# Nanobody substitutions at the surface of YvbK

The target is the putative N-acetyltransferase YvbK from Gammaproteobacteria.

Target sequence: MQFIEVKSSQIPLDLLLEADPSEASISSYLSESWCFSALDNERILAACIVKPEPQNLAEIFNVSVYPELQGRGIGSQLLKSVLSQLPSKGITRVELGTGTFGYQLTYYQRLGFRVDSIIKDHFLLNYPEPIYENGIQHKDMLRLYAQI

Starting nanobody sequence: QLQLQESGPGLVKPSETLSLTCTVSGGSVSSSGYIWGWIRQPPGKGLEWIGHINHLGRTNYNPSLENRVTISVDTSKNQFSLKLSSVTAADTAVYYCARGNLRRASDFGDGSYYRGQGTLVTVSS

A model of the two together, with the target as the first chain:
Amino acid sequence: MQFIEVKSSQIPLDLLLEADPSEASISSYLSESWCFSALDNERILAACIVKPEPQNLAEIFNVSVYPELQGRGIGSQLLKSVLSQLPSKGITRVELGTGTFGYQLTYYQRLGFRVDSIIKDHFLLNYPEPIYENGIQHKDMLRLYAQI
Amino acid sequence: QLQLQESGPGLVKPSETLSLTCTVSGGSVSSSGYIWGWIRQPPGKGLEWIGHINHLGRTNYNPSLENRVTISVDTSKNQFSLKLSSVTAADTAVYYCARGNLRRASDFGDGSYYRGQGTLVTVSS
């Protein structure tokens, strides 16, 4: 399994939809982003979309793993690889948004992310349809950060 | 290259409505992932967030102004606009339009936004 940067056109849309259910949202951040992947025999198994921002900041917009491959540490390994590559691109701080519950919150914190702030009503206002996980509607977004 | 250009009257009489338009080039107001908003700087004061609108047409306004503010988008012209009703001399300021990331601070307070050059609007009789 290799962890490499690829062109955005190489990443299947169905993979990105696992982490972000809006094609319109994905389209908005996919351009001008660095796209990282976990590859096995040229098959993309996982993806991480990172957009550079001013002041040596990068935003992680999408970390996705195909459902049949989830729970095997692939996303974790990919994100560790991404975080190790970003300093050579001039990045000193990485930020992301995630829901206020779910396995992803623990996952990011194990990788050294900490809570920075909350954006009230983010999912209510910015998605056309409600987003549910484990029967609970996502409403607010937590902002997480890591210094690298 | 994204460019934001404010346009509108530089002089508005008290009690009237201040109306500004922001023309967007090098990007699209209908692009998801962004908020399109207005900030202002009264003379000798700091920046004050007015409000913003997202790609779904949903707005968020500064509570201190919300009863007087309307922000709208015209996708056919790739523009968004500000209307501020019942103006007084206290509304004299440099007005900036801005684009922010909807996944970051909604009031533009973290500095991660792009803005135009600004346009001075004076409220005077």
């Amino acid at each position: 399994m290799q962890f490499i940067e690829v062109k955005s056109s190489q990443i299947p849309l169905d993979l990105l939809l696992e982490a972000d259910p809006s094609e319109a949202s994905i389209s908005s951040y996919l351009s001008e982003s660095w796209c990282f992947s976990a590859l096995d025999n040229e098959r993309i198994l996982a993806a991480c979309i990172v957009k550079p921002e001013p002041q040596n900041l990068a935003e992680i917009f999408n970390v996705s793993v195909y459902p049949e491959l989830q729970g095997r540490g692939i996303g974790s390994q990919l994100l560790k690889s991404v975080l190790s590559q970003l300093p050579s691109k001039g990045i000193t701080r990485v930020e992301l948004g995630t829901g206020t519950f779910g396995y992803q919150l623990t996952y990011y914190q194990r990788l050294g992310f900490r809570v920075d702030s909350i954006i009230k009503d983010h999912f209510l206002l910015n998605y056309p349809e409600p987003i549910y996980e484990n029967g609970i509607q996502h409403k607010d977004m937590l902002r997480l950060y890591a210094q690298i | 290259q994204l460019q934001l250009q404010e346009s509108g009257p530089g002089l508005v009489k008290p009690s009237e409505t201040l109306s500004l338009t922001c023309t967007v080039s090098g990007g699209s107001v209908s692009s998801s992932g962004y908020i399109w908003g207005w900030i202002r700087q009264p003379p000798g004061k700091g920046l004050e967030w007015i409000g913003h609108i997202n790609h779904l047409g949903r707005t968020n306004y500064n509570p201190s102004l919300e009863n007087r503010v309307t922000i709208s988008v015209d996708t056919s012209k790739n523009q968004f606009s500000l209307k501020l009703s019942s103006v007084t001399a206290a509304d004299t300021a440099v007005y900036y339009c801005a684009r922010g990331n909807l996944r970051r601070a909604s009031d533009f307070g973290d500095g991660s936004y792009y803005r135009g050059q600004g346009t001075l609007v004076t409220v005077s009789s």

All structures and effects on binding described here are computed predictions, and none has been tested by experiment.

## 1. L56→F + N101→Y

Predicted binding to the target, given L56→F + N101→Y, drops. In the starting binder, L56 of CDR2 rests against target N126, Y127 and P128, where a helix gives way to a loop, while N101 of CDR3 only grazes target E53 and F61. The mutant cannot be placed reliably on the target. Either aromatic ring may be too bulky for its site, but their effects cannot be separated. The starting design remains the current lead.

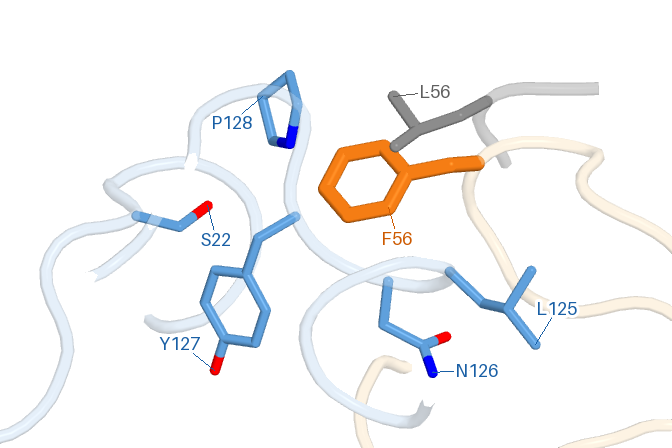
L56→F is shown with the old side chain in gray, the new one in orange, and target residues, including N126, Y127 and P128, in blue. Dashes in these pictures mark polar contacts in a single prediction; only those that persist from model to model count as bonds in the text.

## 2. S32→A + N60→L

With S32→A + N60→L, the modeled hold of the binder on the target tightens. In CDR1, S32 forms a hydrogen bond to the backbone of target A24. Alanine replaces that bond with packing against the same helical residue and keeps a backbone hydrogen bond to target S28. Binder position 60 makes no lasting contact in either form. A methyl group may suit target A24 better than a hydroxyl, although an indirect contribution from L60 is possible. Both substitutions pass into the current lead.

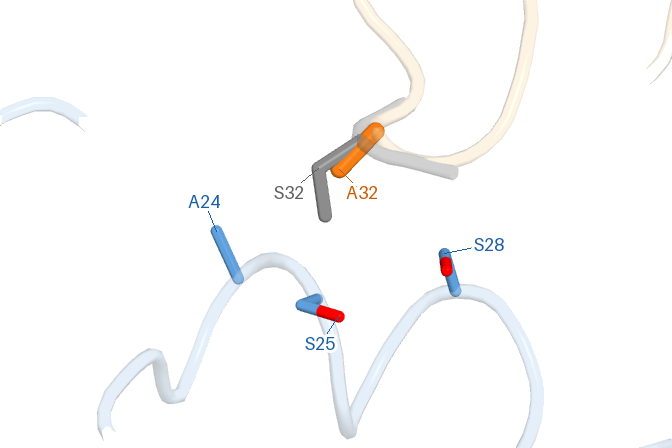
S32→A is shown beside target A24, S25 and S28.

## 3. Y34→E

The Y34→E change is predicted to be roughly neutral for binding. Y34 of CDR1 forms a hydrogen bond to K51 on a target strand. Glutamate could in principle pair with that lysine, but it finds no stable partner, and the backbone bond from binder A32 to target S28 also disappears. Neither hydrogen bond seems to contribute much. The current lead keeps Y34.

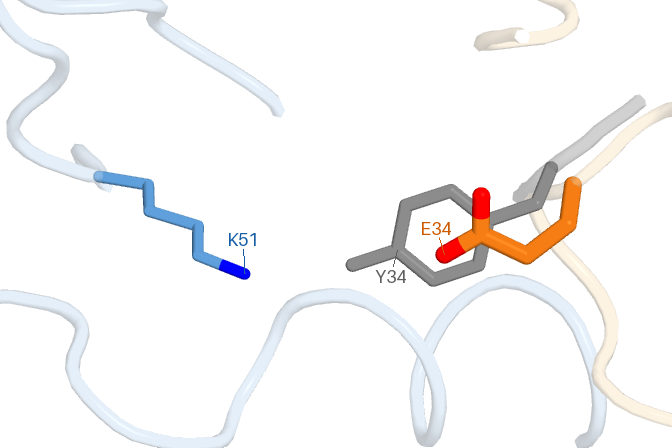
Y34→E is shown beside target K51.

## 4. R103→V

Computed binding, given R103→V, drops sharply. In the current lead, R103 of CDR3 forms a salt bridge with target E59, lies against F61 and M141, and bonds through its backbone to R143, all on target strands. Valine is short, branched and uncharged, and the mutant has no well-defined bound arrangement. Arginine's reach and charge probably outweigh the cost of lying near the positive target R143. The substitution is set aside.

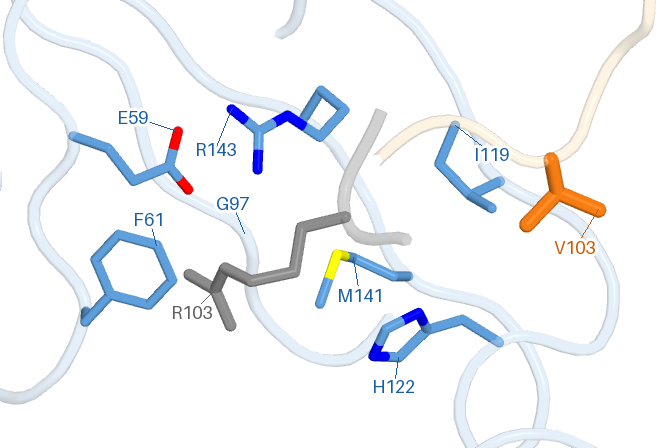
R103→V is laid onto the current lead's pose, among target residues including E59, F61, M141 and R143.

## 5. L102→P

With L102→P, the binder's hold on the target is expected to tighten. L102 of CDR3 leans on the helical target residues H122 and N126. Proline gives up that packing, and its backbone accepts a hydrogen bond from H122 instead. Because the proline ring restricts backbone rotation, it may also hold the loop in a shape suited to binding, just beside binder R103. P102 joins the current lead.

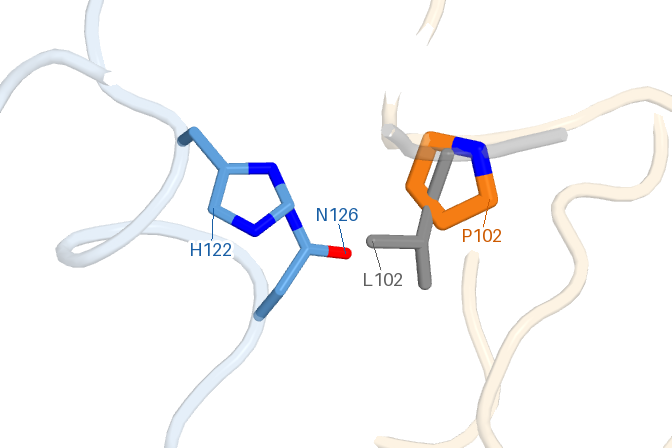
L102→P is shown with target H122 and N126.

## 6. S106→P

The S106→P change helps predicted binding. S106 of CDR3 has no persistent partner, whereas proline sets its nonpolar ring against target I119. Elsewhere, binder R58 gains a hydrogen bond to the backbone of target P128, and binder P102 loses its bond to target H122, which therefore appears dispensable. The new contacts and a stiffer loop are plausible sources of the gain. This mutant becomes the current lead.

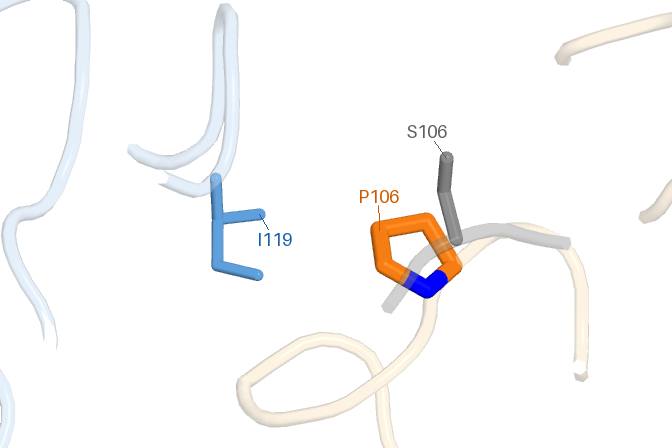
S106→P is shown next to target I119.

## 7. G57→E

Modeled binding, given G57→E, stays about level. Neither glycine nor glutamate at this CDR2 position engages the target consistently. The added charge apparently has little to attract or repel, even though it sits between the interface residues L56 and R58 of the binder. The current lead retains G57.

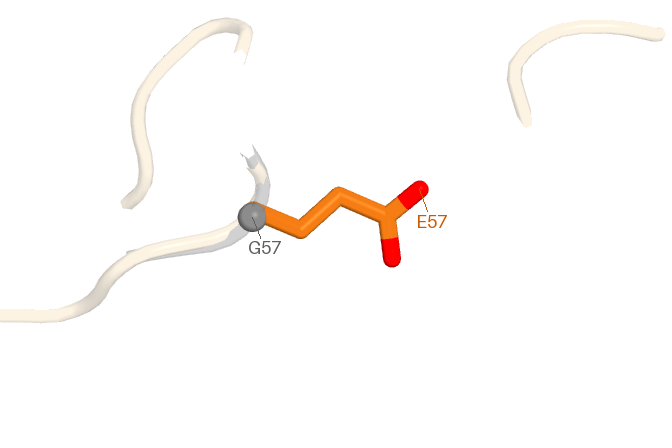
G57→E is shown with no target residue near enough to be drawn.

## 8. L56→W + T59→I

With L56→W + T59→I, the predicted hold on the target loosens greatly. Binder L56 fits against target N126, Y127 and P128, while binder T59 only brushes target L125. Once both are replaced, no dependable binding geometry emerges. As in the first mutant, an aromatic ring at position 56 accompanies a loss, which suggests a site suited to leucine's size and shape. In both cases, however, a second substitution could be responsible. Neither change is kept.

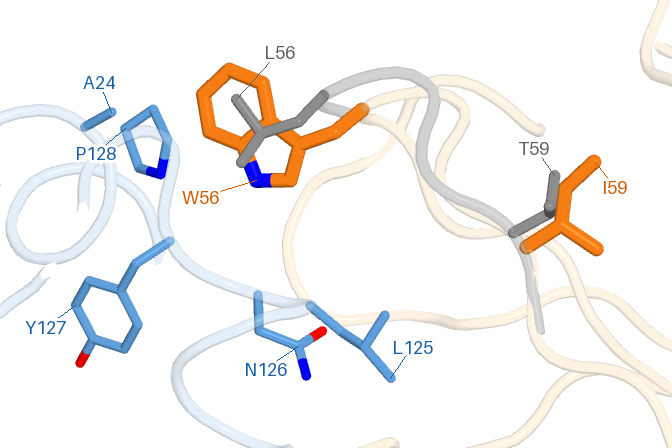
L56→W + T59→I is shown with target A24 and the stretch from L125 to P128.

## 9. R103→G

The R103→G change severely hurts computed binding. In the current lead, binder R103 lies against target H122 as well as F61 and M141, and it still pairs with E59. Glycine removes the entire side chain and adds backbone freedom, and the binder's position on the target becomes uncertain. Since valine also fares poorly, the missing arginine contacts are a likelier cause than flexibility alone. R103 stays.

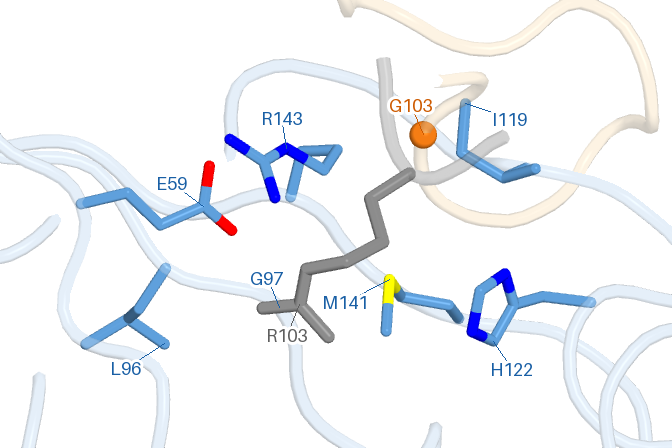
R103→G is superimposed on the current lead's pose, near target E59, H122, M141 and R143.

## 10. T59→M + R104→F

Binding, given T59→M + R104→F, is predicted to drop steeply. R104 of CDR3 forms a salt bridge with E95 on a target strand, an interaction that phenylalanine cannot make. The mutant yields no trustworthy model of the complex. Binder T59 has only a glancing contact with target L125, so the lost charge pair is the more likely cause, although no mutant isolates it. The current lead is unchanged.

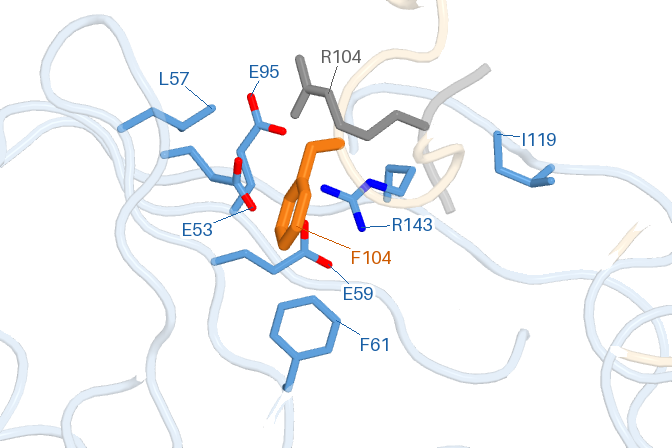
R104→F is overlaid on the current lead's pose, with target residues including E59, E95 and R143.

## 11. R103→S

With R103→S, the computed hold of the binder loosens markedly. Serine is polar, but it has neither the charge to pair with target E59 nor the length to span target F61, H122 and M141. No convincing bound orientation is found. A small hydrogen-bonding group seems unable to stand in for arginine, and the substitution is not carried forward.

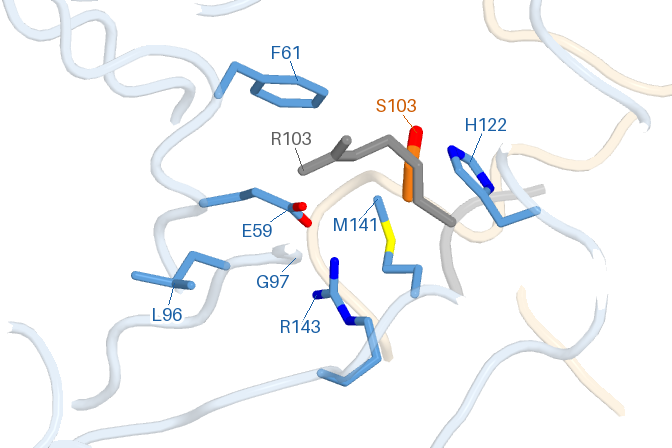
R103→S is placed on the current lead's pose, near target E59, F61, H122 and M141.

## 12. A32→V + P102→Q

The A32→V + P102→Q change hurts modeled binding. Binder V32 touches target S28 in addition to A24. Binder P102 only skims target I119, H122 and N126, whereas Q102 packs against N126 and makes a backbone hydrogen bond to H122. These added contacts do not explain the loss. Proline's restraint on the loop may be missed, or valine may crowd the target helix. The current lead keeps A32 and P102.

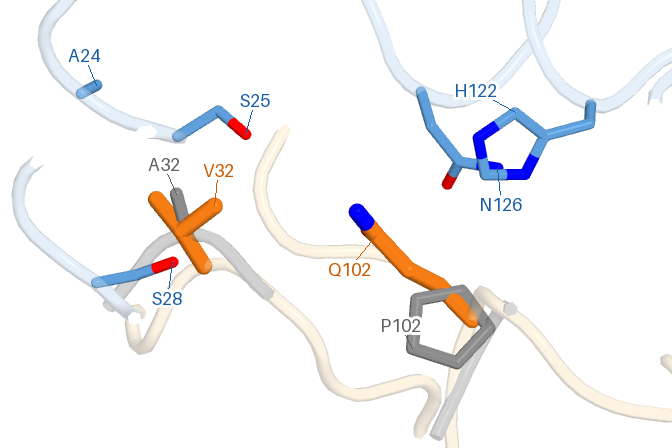
A32→V + P102→Q is shown with target A24, S25, S28, H122 and N126.

## 13. P102→I + R103→F

Predicted binding, given P102→I + R103→F, drops a long way. Binder I102 contacts target H122 and N126. Binder F103 preserves the packing against target F61, H122 and M141 and the backbone bond to R143, but the salt bridge to E59 is gone. So is the bond from binder R58 to target P128. Packing at position 103 thus appears insufficient without the charge, though removing the proline may add to the penalty. Both substitutions are discarded.

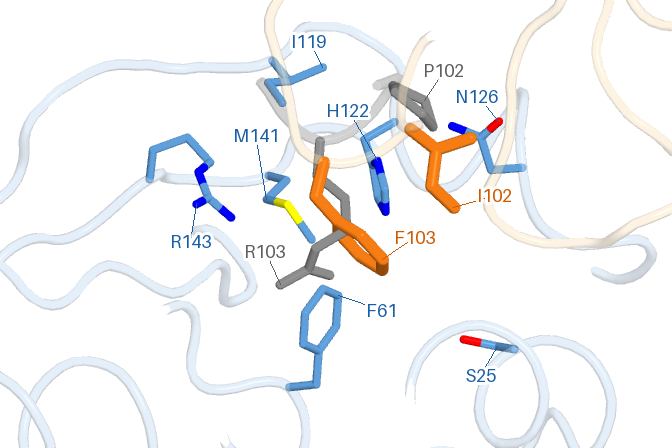
P102→I + R103→F is shown among target residues including F61, H122, N126, M141 and R143.

## 14. G33→R + P106→L

With G33→R + P106→L, the hold on the target is expected to loosen greatly. G33 of CDR1 lies just within reach of target S28, and binder P106 sits against target I119. The mutant's placement is too uncertain to assign contacts. Arginine may not fit where glycine does, or leucine, though still nonpolar, may fail to preserve the loop shape that proline sets. The current lead stands.

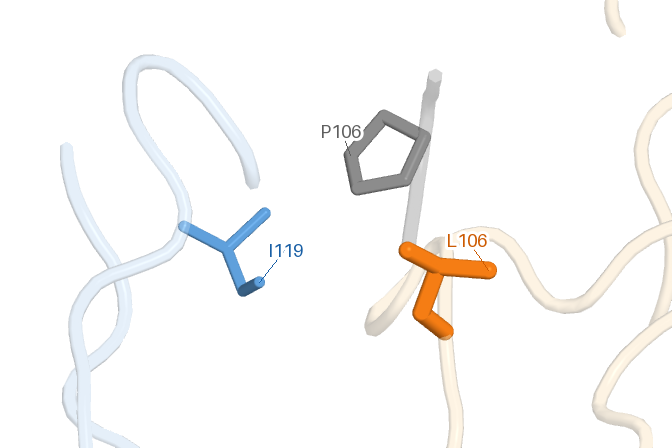
P106→L is laid onto the current lead's pose beside target I119.

## 15. P102→V + R103→S

The P102→V + R103→S change strongly hurts predicted binding. Binder V102 packs against target H122 and N126 and bonds to H122 through its backbone. Of arginine's partners, however, binder S103 retains only target M141, and binder R58 loses its bond to target P128. R103→S alone already causes a large loss, and the contacts gained next door do not rescue it. Neither substitution is adopted.

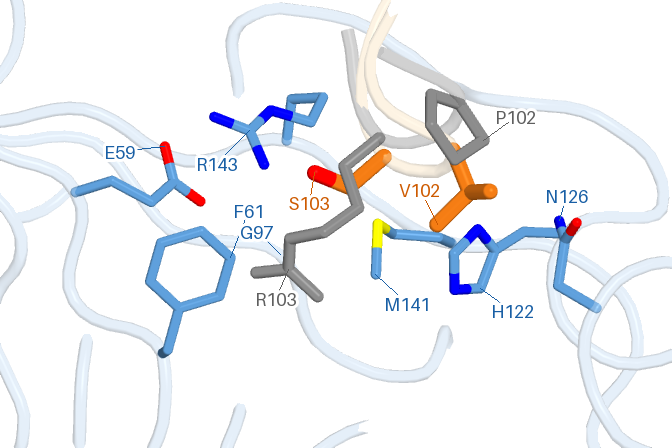
P102→V + R103→S is shown with target residues including E59, F61, H122, N126 and M141.

## The resulting design and the target's preferences

The best design of the series carries S32→A + N60→L + L102→P + S106→P. It is predicted to bind far better than the starting nanobody, and its interface is modeled with confidence.

Final sequence: QLQLQESGPGLVKPSETLSLTCTVSGGSVSSAGYIWGWIRQPPGKGLEWIGHINHLGRTLYNPSLENRVTISVDTSKNQFSLKLSSVTAADTAVYYCARGNPRRAPDFGDGSYYRGQGTLVTVSS

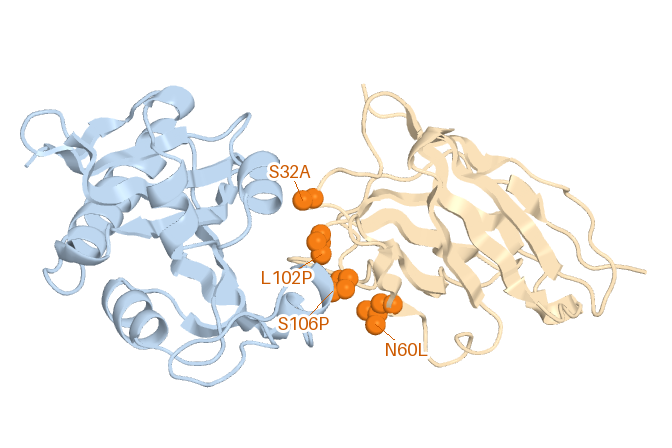
The whole final complex is shown with the target in pale blue, the binder in pale orange, and the side chains that differ from the start as orange spheres.

The predictions favor a binder with two arginines in CDR3 facing the glutamates of the target's strands. Binder R103 is the best supported, combining a positive tip for target E59 with a long side chain for F61, H122 and M141. Binder R104 pairs with target E95. Around them, prolines are favored at 102 and 106, probably because they shape the loop, and P106 also offers a nonpolar face to target I119.

CDR2 covers the target segment from L124 to P128. Here the models favor hydrogen-bond donors at binder N54 and R58, directed largely at the target backbone, with a medium-sized aliphatic side chain, L56, between them. In CDR1, a small nonpolar A32 suits target A24, although its benefit cannot be separated from that of binder L60. Glutamate at binder position 34 or 57 makes little predicted difference.

Above all, the predictions argue against replacing binder R103 with a small or uncharged residue. On the weaker evidence of paired substitutions, they also discourage aromatic rings at 56, a large side chain at 33, and the loss of R104 or either CDR3 proline. They favor preserving the charge pairs and the restrained loop over simply adding contacts.